# Mutating a helical minibinder against a DUF1905 domain-containing protein

The surface covered by the binder on this bacterial DUF1905 domain-containing protein was a patch of β-strands bordered by loops. Aromatic side chains lay exposed on the strands, another projected from a loop, and charged and polar residues surrounded them.

Target sequence: MSDHVFHAQVWEHSPDEPGSRHFLTLPADVAEDVAFEAGPRGGFGSVRVEVTVGRSTWRTSLFPDSKAGTFVLPMKKPVRLANDLHAGDTCEVRLTLVGS

The starting binder had 85 residues and met this surface with three helices, the third making most of the contacts.

Starting sequence: NKEFNEFLKRYKKNGEKFFKDVLRALKKAGDKEFIKGLKIAKKKFEEAIKIGEKGVKSKKNRLKLMDKIQIIMIFAWALKDEVEN

Folding the sequences together gives this model.
Amino acid sequence: MSDHVFHAQVWEHSPDEPGSRHFLTLPADVAEDVAFEAGPRGGFGSVRVEVTVGRSTWRTSLFPDSKAGTFVLPMKKPVRLANDLHAGDTCEVRLTLVGS
Amino acid sequence: NKEFNEFLKRYKKNGEKFFKDVLRALKKAGDKEFIKGLKIAKKKFEEAIKIGEKGVKSKKNRLKLMDKIQIIMIFAWALKDEVEN
């Protein structure tokens, strides 16, 4: 089980969908390492992770983004508020794969 | 084209189950704000699957449709994750 540490910019989902959703995109090299460590994936190809950003540590799933060849990580509102993060901001991310 | 058809079968099966389970849970919990978003996502998902099932001639368009379907499910998953925590 490896820690993955990287920087990523928060982006917001297109206004064509109801509700505002925020995500990070994993850098390609991190995404390759995560995919290798996860091994075969069923269902939607998601990977369960524990994530630390600033003051917050939580569990969520990385979801594959075939267009970018990487994963996206949801940035839920309580985490963004606790760390004063907005679309366009860059943050340091630490994540590890969890078994579930 | 074989990979495209396998993608459609996998996503149709898992997506139908996903939307059924999550919408049922949200109706019981009364989370009206998120129900609207999930219903729109479900409609877009079903339309994209039907387009794929009718056949898509070009590899470029098959890849675009697969990407669209994955993006729909990414946002639906994010809505579910927000409701559950």

All structures and binding effects described here were predicted by computation, and none was measured in an experiment. Each step was made from, and compared with, the best design so far, called the baseline.

## Step 1: I74A

Binder I74, on helix 3, rested against target F23, F63 and V72. Shortening it to alanine scored above the starting design, and I74A entered the baseline.

A74 still touched both phenylalanines. Binder Q70, I71 and F75 gained contacts with target P64, V72 and S20, respectively, while binder D81 lost its hydrogen bond to target T60. The smaller side chain may have let the helix settle more comfortably onto the strands.

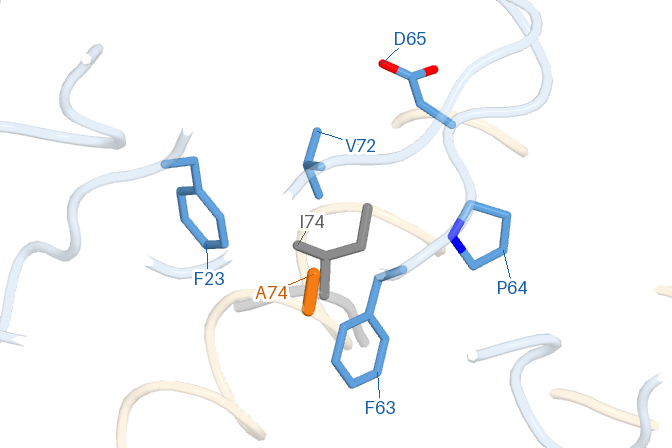
Binder I74A beside target F23, F63 and V72, with the old side chain in gray, the new one in orange and target residues in blue. Throughout, dashed lines are the polar contacts of just the one model drawn; only those that persist from model to model count as bonds in the text.

## Step 2: K44M and E82H

Binder K44, on helix 2, formed a salt bridge with target E17. Binder E82, on helix 3, formed another with target R21, touched K76 and K77, and hydrogen-bonded to the K77 backbone. Replacing them with methionine and histidine was computed to be strongly unfavorable.

The variant could not be placed reliably on the target. Removing both charge pairs was a plausible cause, though their shares could not be separated.

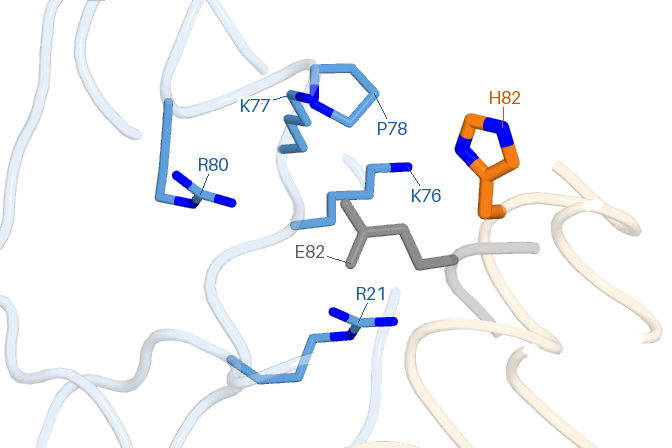
Binder E82H near target R21, K76 and K77.

## Step 3: N14S and N85Q

Binder N14, on helix 1, lay against target F44, and the binder's terminal N85 only grazed target K76. With serine and glutamine in their places, the design scored level with the baseline and was not kept.

S14 touched target G43 and F44, and Q85 hydrogen-bonded to target K76 and the R59 backbone. Binder I71 and W77 lost contact with target V72 and P74, respectively, perhaps offsetting the new bonds.

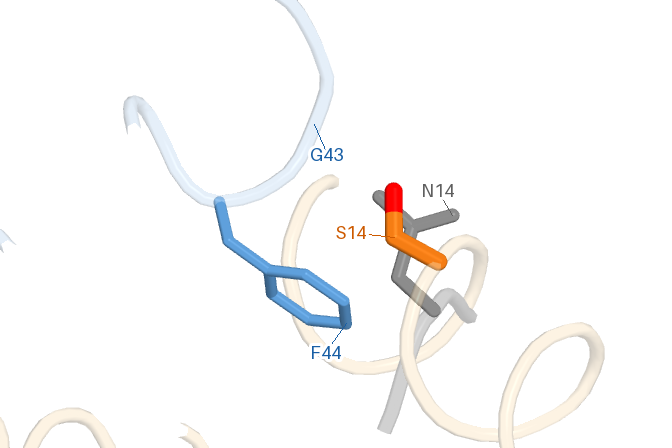
Binder N14S beside target G43 and F44.

## Step 4: Y11I and Q70L

Binder Y11, on helix 1, leaned on target F44 and hydrogen-bonded to its backbone. Binder Q70, on helix 3, touched target P64 and bonded to the side chain and backbone of S66. The two aliphatic replacements scored far below the baseline.

No dependable complex was predicted. Neither new side chain could form hydrogen bonds, which may have loosened the hold on both target loops, but either mutation could have dominated.

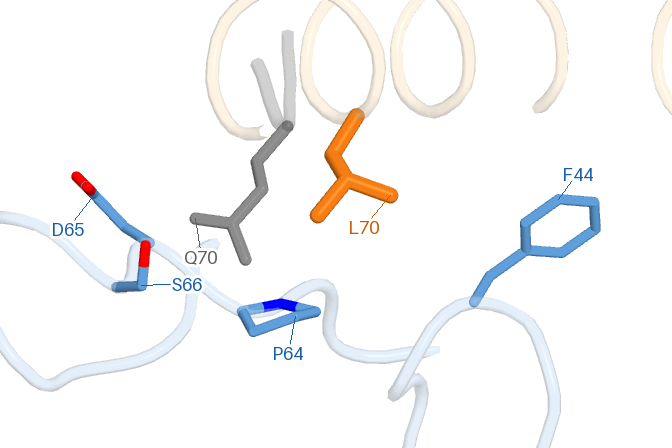
Binder Q70L with target P64, D65 and S66.

## Step 5: E33W and E82K

Binder E33, on helix 2, hydrogen-bonded to the backbone of target G19, while binder E82 paired with target R21. Changing them to tryptophan and lysine was computed to be highly unfavorable.

The binding geometry was uncertain. A lysine facing target R21, K76 and K77 would probably be repelled, although the bulky tryptophan may also have contributed.

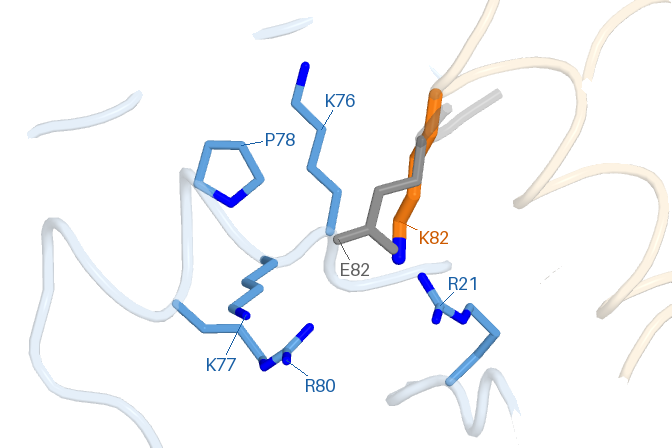
Binder E82K, laid onto the earlier design's pose, near target R21, K76 and K77.

## Step 6: F75W

Binder F75, on helix 3, sat among target H13, G19, S20 and R21. Enlarging it to tryptophan was computed to be roughly neutral, so the baseline stood.

W75 kept those contacts except S20 and added a hydrogen bond to the backbone of target G19. The site apparently had room for a larger ring without rewarding it.

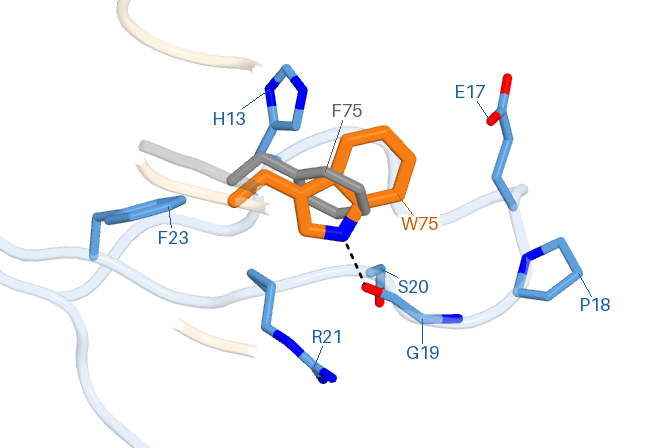
Binder F75W among target H13, G19, S20 and R21.

## Step 7: Q70N and N85E

Binder Q70, hydrogen-bonded to target S66, was shortened to asparagine, and binder N85, at the fringe of target K76, became glutamate. The pair scored about even with the baseline and was set aside.

N70 still touched target P64 but lost the bonds to S66, and E85 remained peripheral. Binder D67 picked up a hydrogen bond to the target S66 backbone, which may have compensated.

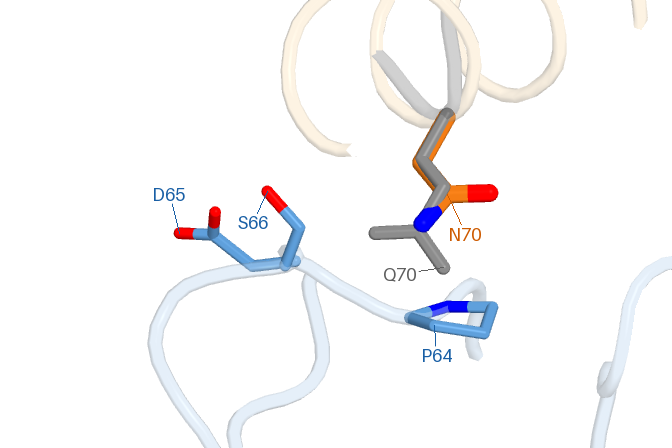
Binder Q70N beside target P64, D65 and S66.

## Step 8: N14D and K36V

Binder N14 touched target F44, and binder K36, on helix 2, touched target P18. Aspartate and valine at these positions made no appreciable computed difference and were not adopted.

Both new residues kept the same partners, suggesting that these contacts depended little on the original side chains.

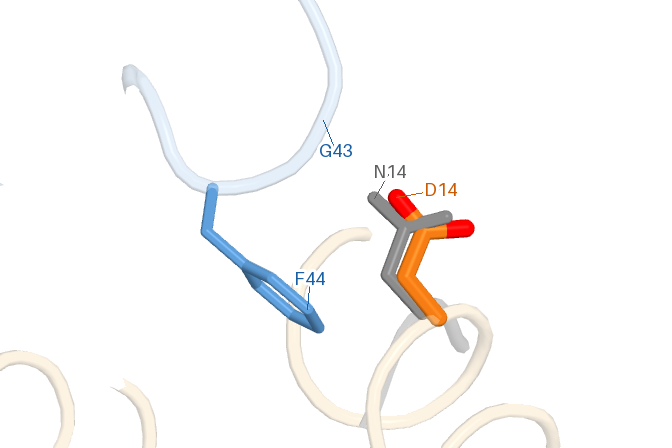
Binder N14D next to target G43 and F44.

## Step 9: L63F and M73G

On helix 3, binder L63 brushed target K67 and binder M73 lay against target F44. The phenylalanine and glycine variant scored below the baseline.

F63 of the binder stayed marginal, and G73 hardly reached target F44. Binder F45 gained contact with that ring, while binder A78 lost target P74. Glycine was the likelier cause, since it removes hydrophobic packing and tends to destabilize helices, but it was not tested alone.

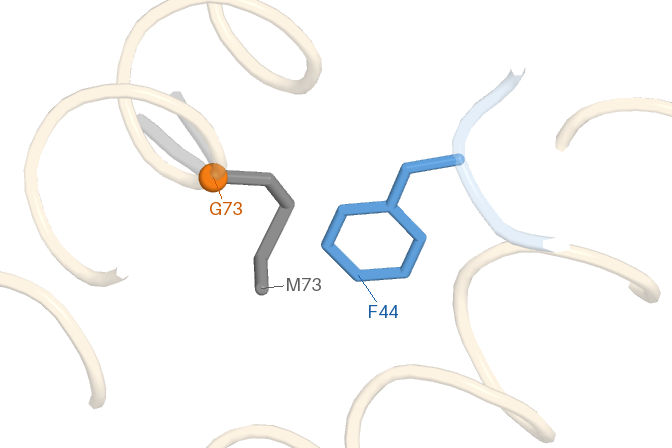
Binder M73G opposite target F44.

## Step 10: N14R and L79Y

Binder N14 lay beside target F44, and binder L79, on helix 3, rested on target R21. Enlarging them to arginine and tyrosine was computed to be unfavorable.

The predicted placement was too uncertain to give contacts. Crowding at either site was possible, but the cause remained unresolved.

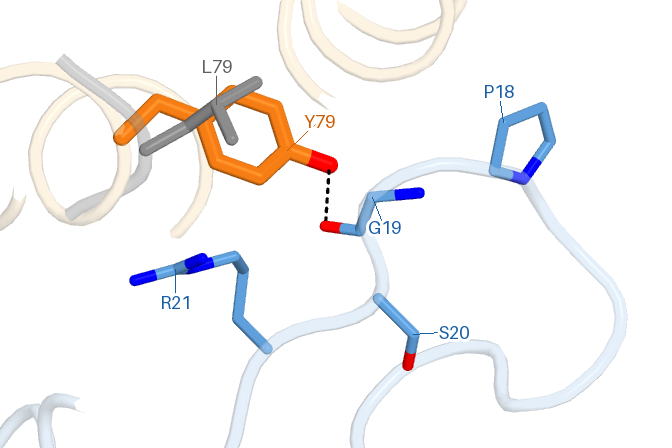
Binder L79Y near target G19, S20 and R21.

## Step 11: F75H and D81Q

Binder F75 touched target H13 and the stretch from G19 to R21, while binder D81, farther along helix 3, scarcely reached target T60. Histidine and glutamine together scored far above the baseline, and both were carried forward.

H75 hydrogen-bonded to target H13 and the G19 backbone, and Q81 to target T60 and the R59 backbone. Binder E82 added packing against target R21, while binder I71 lost target V72. Better-matched polar groups probably helped, though neither mutation was isolated. Since W75 had bonded to target G19 without benefit, the bond to H13 seemed the more distinctive feature of histidine.

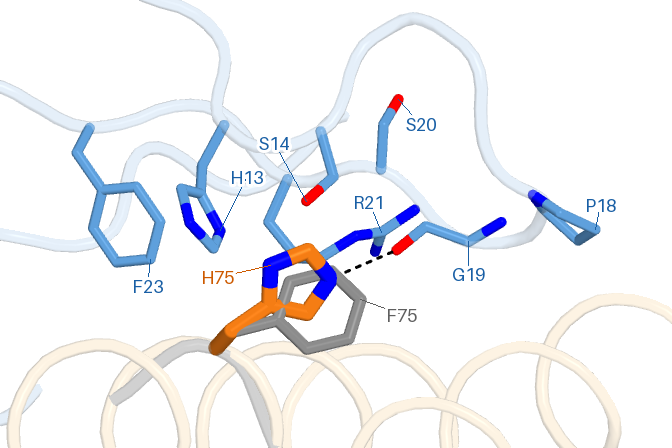
Binder F75H among target H13, G19, S20 and R21.

## Step 12: I40G and K44N

On helix 2, binder I40 covered target P18 and binder K44 paired with target E17. Mutation to glycine and asparagine was computed to be very unfavorable.

Neither new residue held a consistent contact with the target. Binder K36 also lost target P18, and binder H75 lost target S20. Helix 2 appeared to have released this loop, possibly made worse by glycine's low helix propensity.

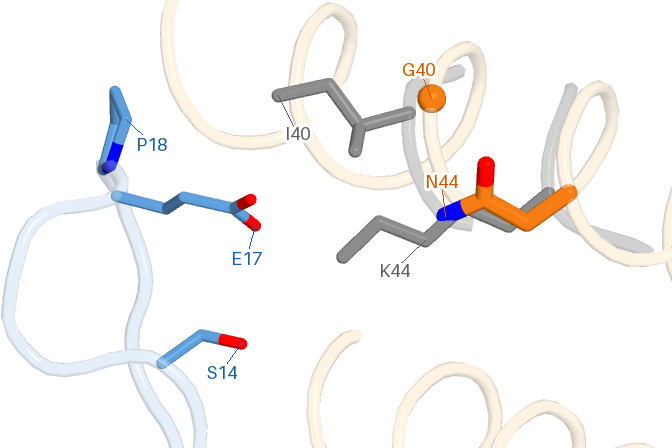
Binder I40G and K44N with target S14, E17 and P18.

## Step 13: Q70E and M73I

Binder Q70 touched target P64 and bonded to S66, and binder M73 touched target F44. Glutamate and isoleucine here were computed to be strongly favorable, and the pair joined the baseline.

E70 kept the hydrogen bonds and lay along target P64, D65 and S66, while I73 reached both target F44 and F63. Bridging the two rings with a branched hydrophobic side chain may have helped, as may the broader loop contact. The gain came even though E70 sat near the like charge of target D65, and it could not be assigned to either mutation.

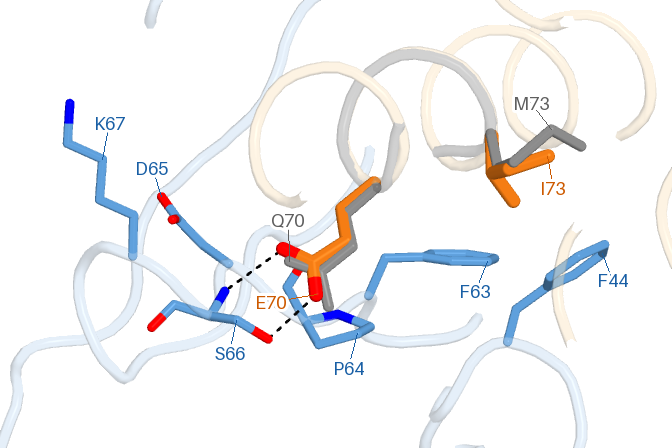
Binder Q70E and M73I with target F44, F63, P64, D65 and S66.

## Step 14: A78Q and E82L

Binder A78, on helix 3, nestled against target R21 and P74, and binder E82 engaged target R21, K76 and K77. With glutamine and leucine substituted, the design scored far below the baseline.

Q78 kept its neighbors and bonded to the backbone of target H22, but L82 found no lasting partner. Binder H75 lost its bond to target H13, and binder F34 and L79 lost target R21 and G19, respectively. The missing salt bridge probably mattered, and the larger Q78 may have displaced nearby contacts.

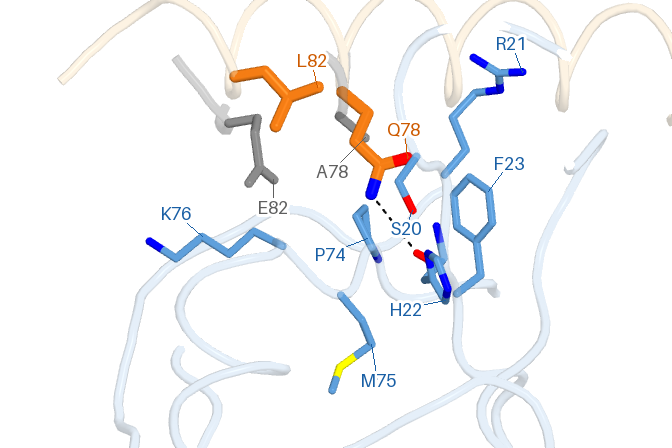
Binder A78Q and E82L near target R21, H22, P74 and K76.

## Step 15: I40K and E82R

Binder I40, against target P18, and binder E82, paired with target R21, both received positively charged side chains. The combination was computed to be strongly unfavorable.

No trustworthy arrangement emerged. Arginine would face the target's basic patch, so repulsion was a reasonable inference, possibly compounded by poorer packing on target P18.

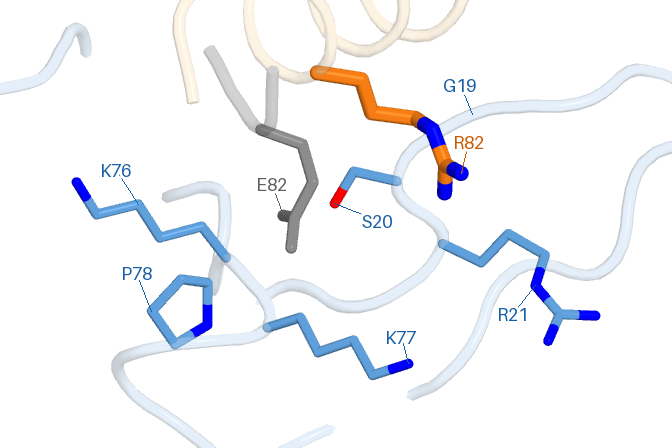
Binder E82R near target R21, K76 and K77.

## Step 16: F18L and Q81F

Binder F18, on helix 1, touched target F44, and binder Q81 hydrogen-bonded to target R59 and T60. The leucine and phenylalanine variant scored on a par with the baseline and was not retained.

L18 still touched target F44. F81 traded the hydrogen bonds for packing against target W58, T60 and K76, and binder I73 lost target F63. The new packing may have roughly balanced these losses.

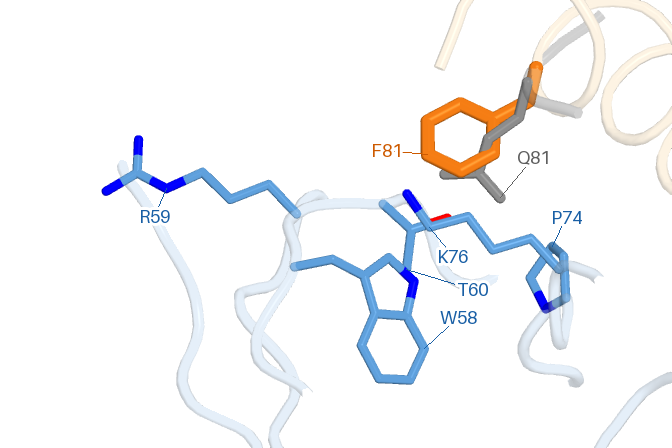
Binder Q81F beside target W58, R59, T60 and K76.

## Step 17: E82D

Binder E82 reached both target R21 and the backbone of target K77. Aspartate, with the same charge and one methylene less, scored below the baseline.

D82 kept the salt bridge and still touched target K76, but lost the hydrogen bond to target K77 and the packing against R21 and K77. This single mutation suggested that reach mattered as well as charge.

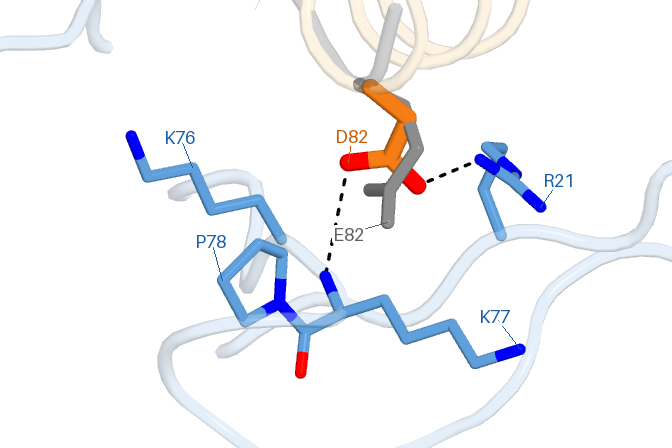
Binder E82D with target R21, K76 and K77.

## Step 18: K44R and I71Q

Binder K44 paired with target E17, and binder I71, on helix 3, lay against target W11, H13 and F23. Arginine and glutamine in their places were computed to be unfavorable.

R44 preserved the salt bridge, whereas Q71 only skimmed target H13. Binder H75 lost its bond to that histidine, though binder A78 gained contact with target F23. Putting a polar side chain on the aromatic patch seemed the likelier cause, but the two mutations were not separated.

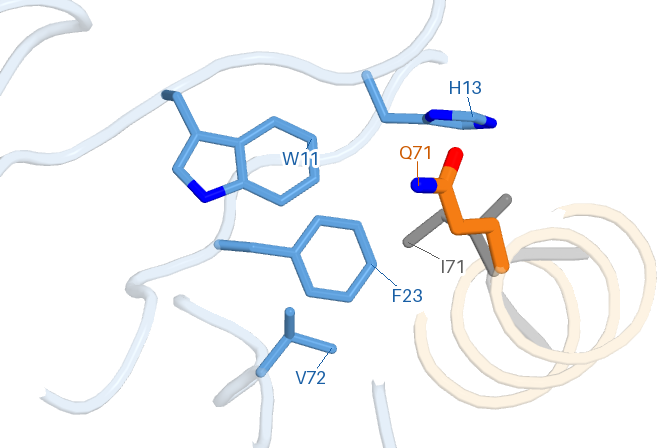
Binder I71Q facing target W11, H13 and F23.

## The resulting design

The best design overall came from step 13. It carried Q70E, M73I, I74A, F75H and D81Q, all on helix 3, and scored far above the start, with a confidently predicted interface.

Final sequence: NKEFNEFLKRYKKNGEKFFKDVLRALKKAGDKEFIKGLKIAKKKFEEAIKIGEKGVKSKKNRLKLMDKIEIIIAHAWALKQEVEN

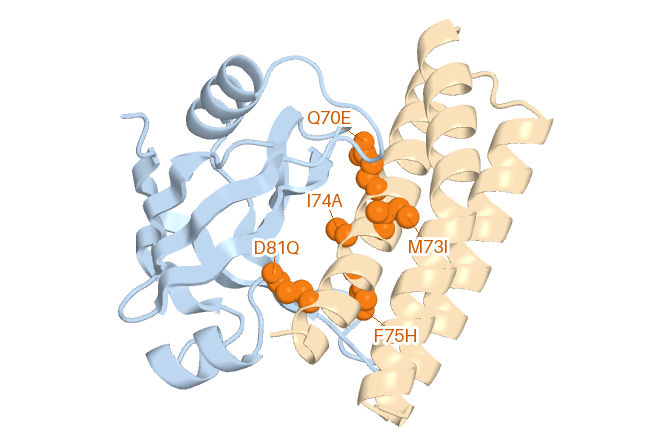
The final complex, with the target in pale blue, the binder in pale orange and side chains that differ from the start as orange spheres.

## What the predictions favored

Helix 3 carried the modelled interface, and the predictions favored hydrophobic side chains sized to the target's aromatic surface. Binder I71 covered target W11, H13 and F23, and binder I73 spanned target F44 and F63. At binder position 74, alanine was preferred to isoleucine. Binder W77, never mutated, and the small A78 completed this face.

Around it, the favored polar residues were those that reached specific partners. The clearest was binder E82, long enough to engage both target R21 and the K77 backbone. Binder H75 bonded to target H13 and G19, binder E70 to target S66, and binder Q81 to target R59 and T60. Each of those three arrived in a double mutation, and position 81 also appeared to accept phenylalanine.

On the flanks, the best design kept binder Y11 against target F44, and binder I40 and K44 against target P18 and E17. Binder positions 14, 18, 36 and 85 tolerated some substitutions without gain.

The predictions argued most consistently against shortening binder E82, removing its charge or reversing it. With less certainty, because the mutations came in pairs, they also disfavored glycine at binder positions 40 and 73, a polar residue at 71, extra bulk at 78 or 79, and aliphatic replacements for the hydrogen-bonding residues at 11 and 70.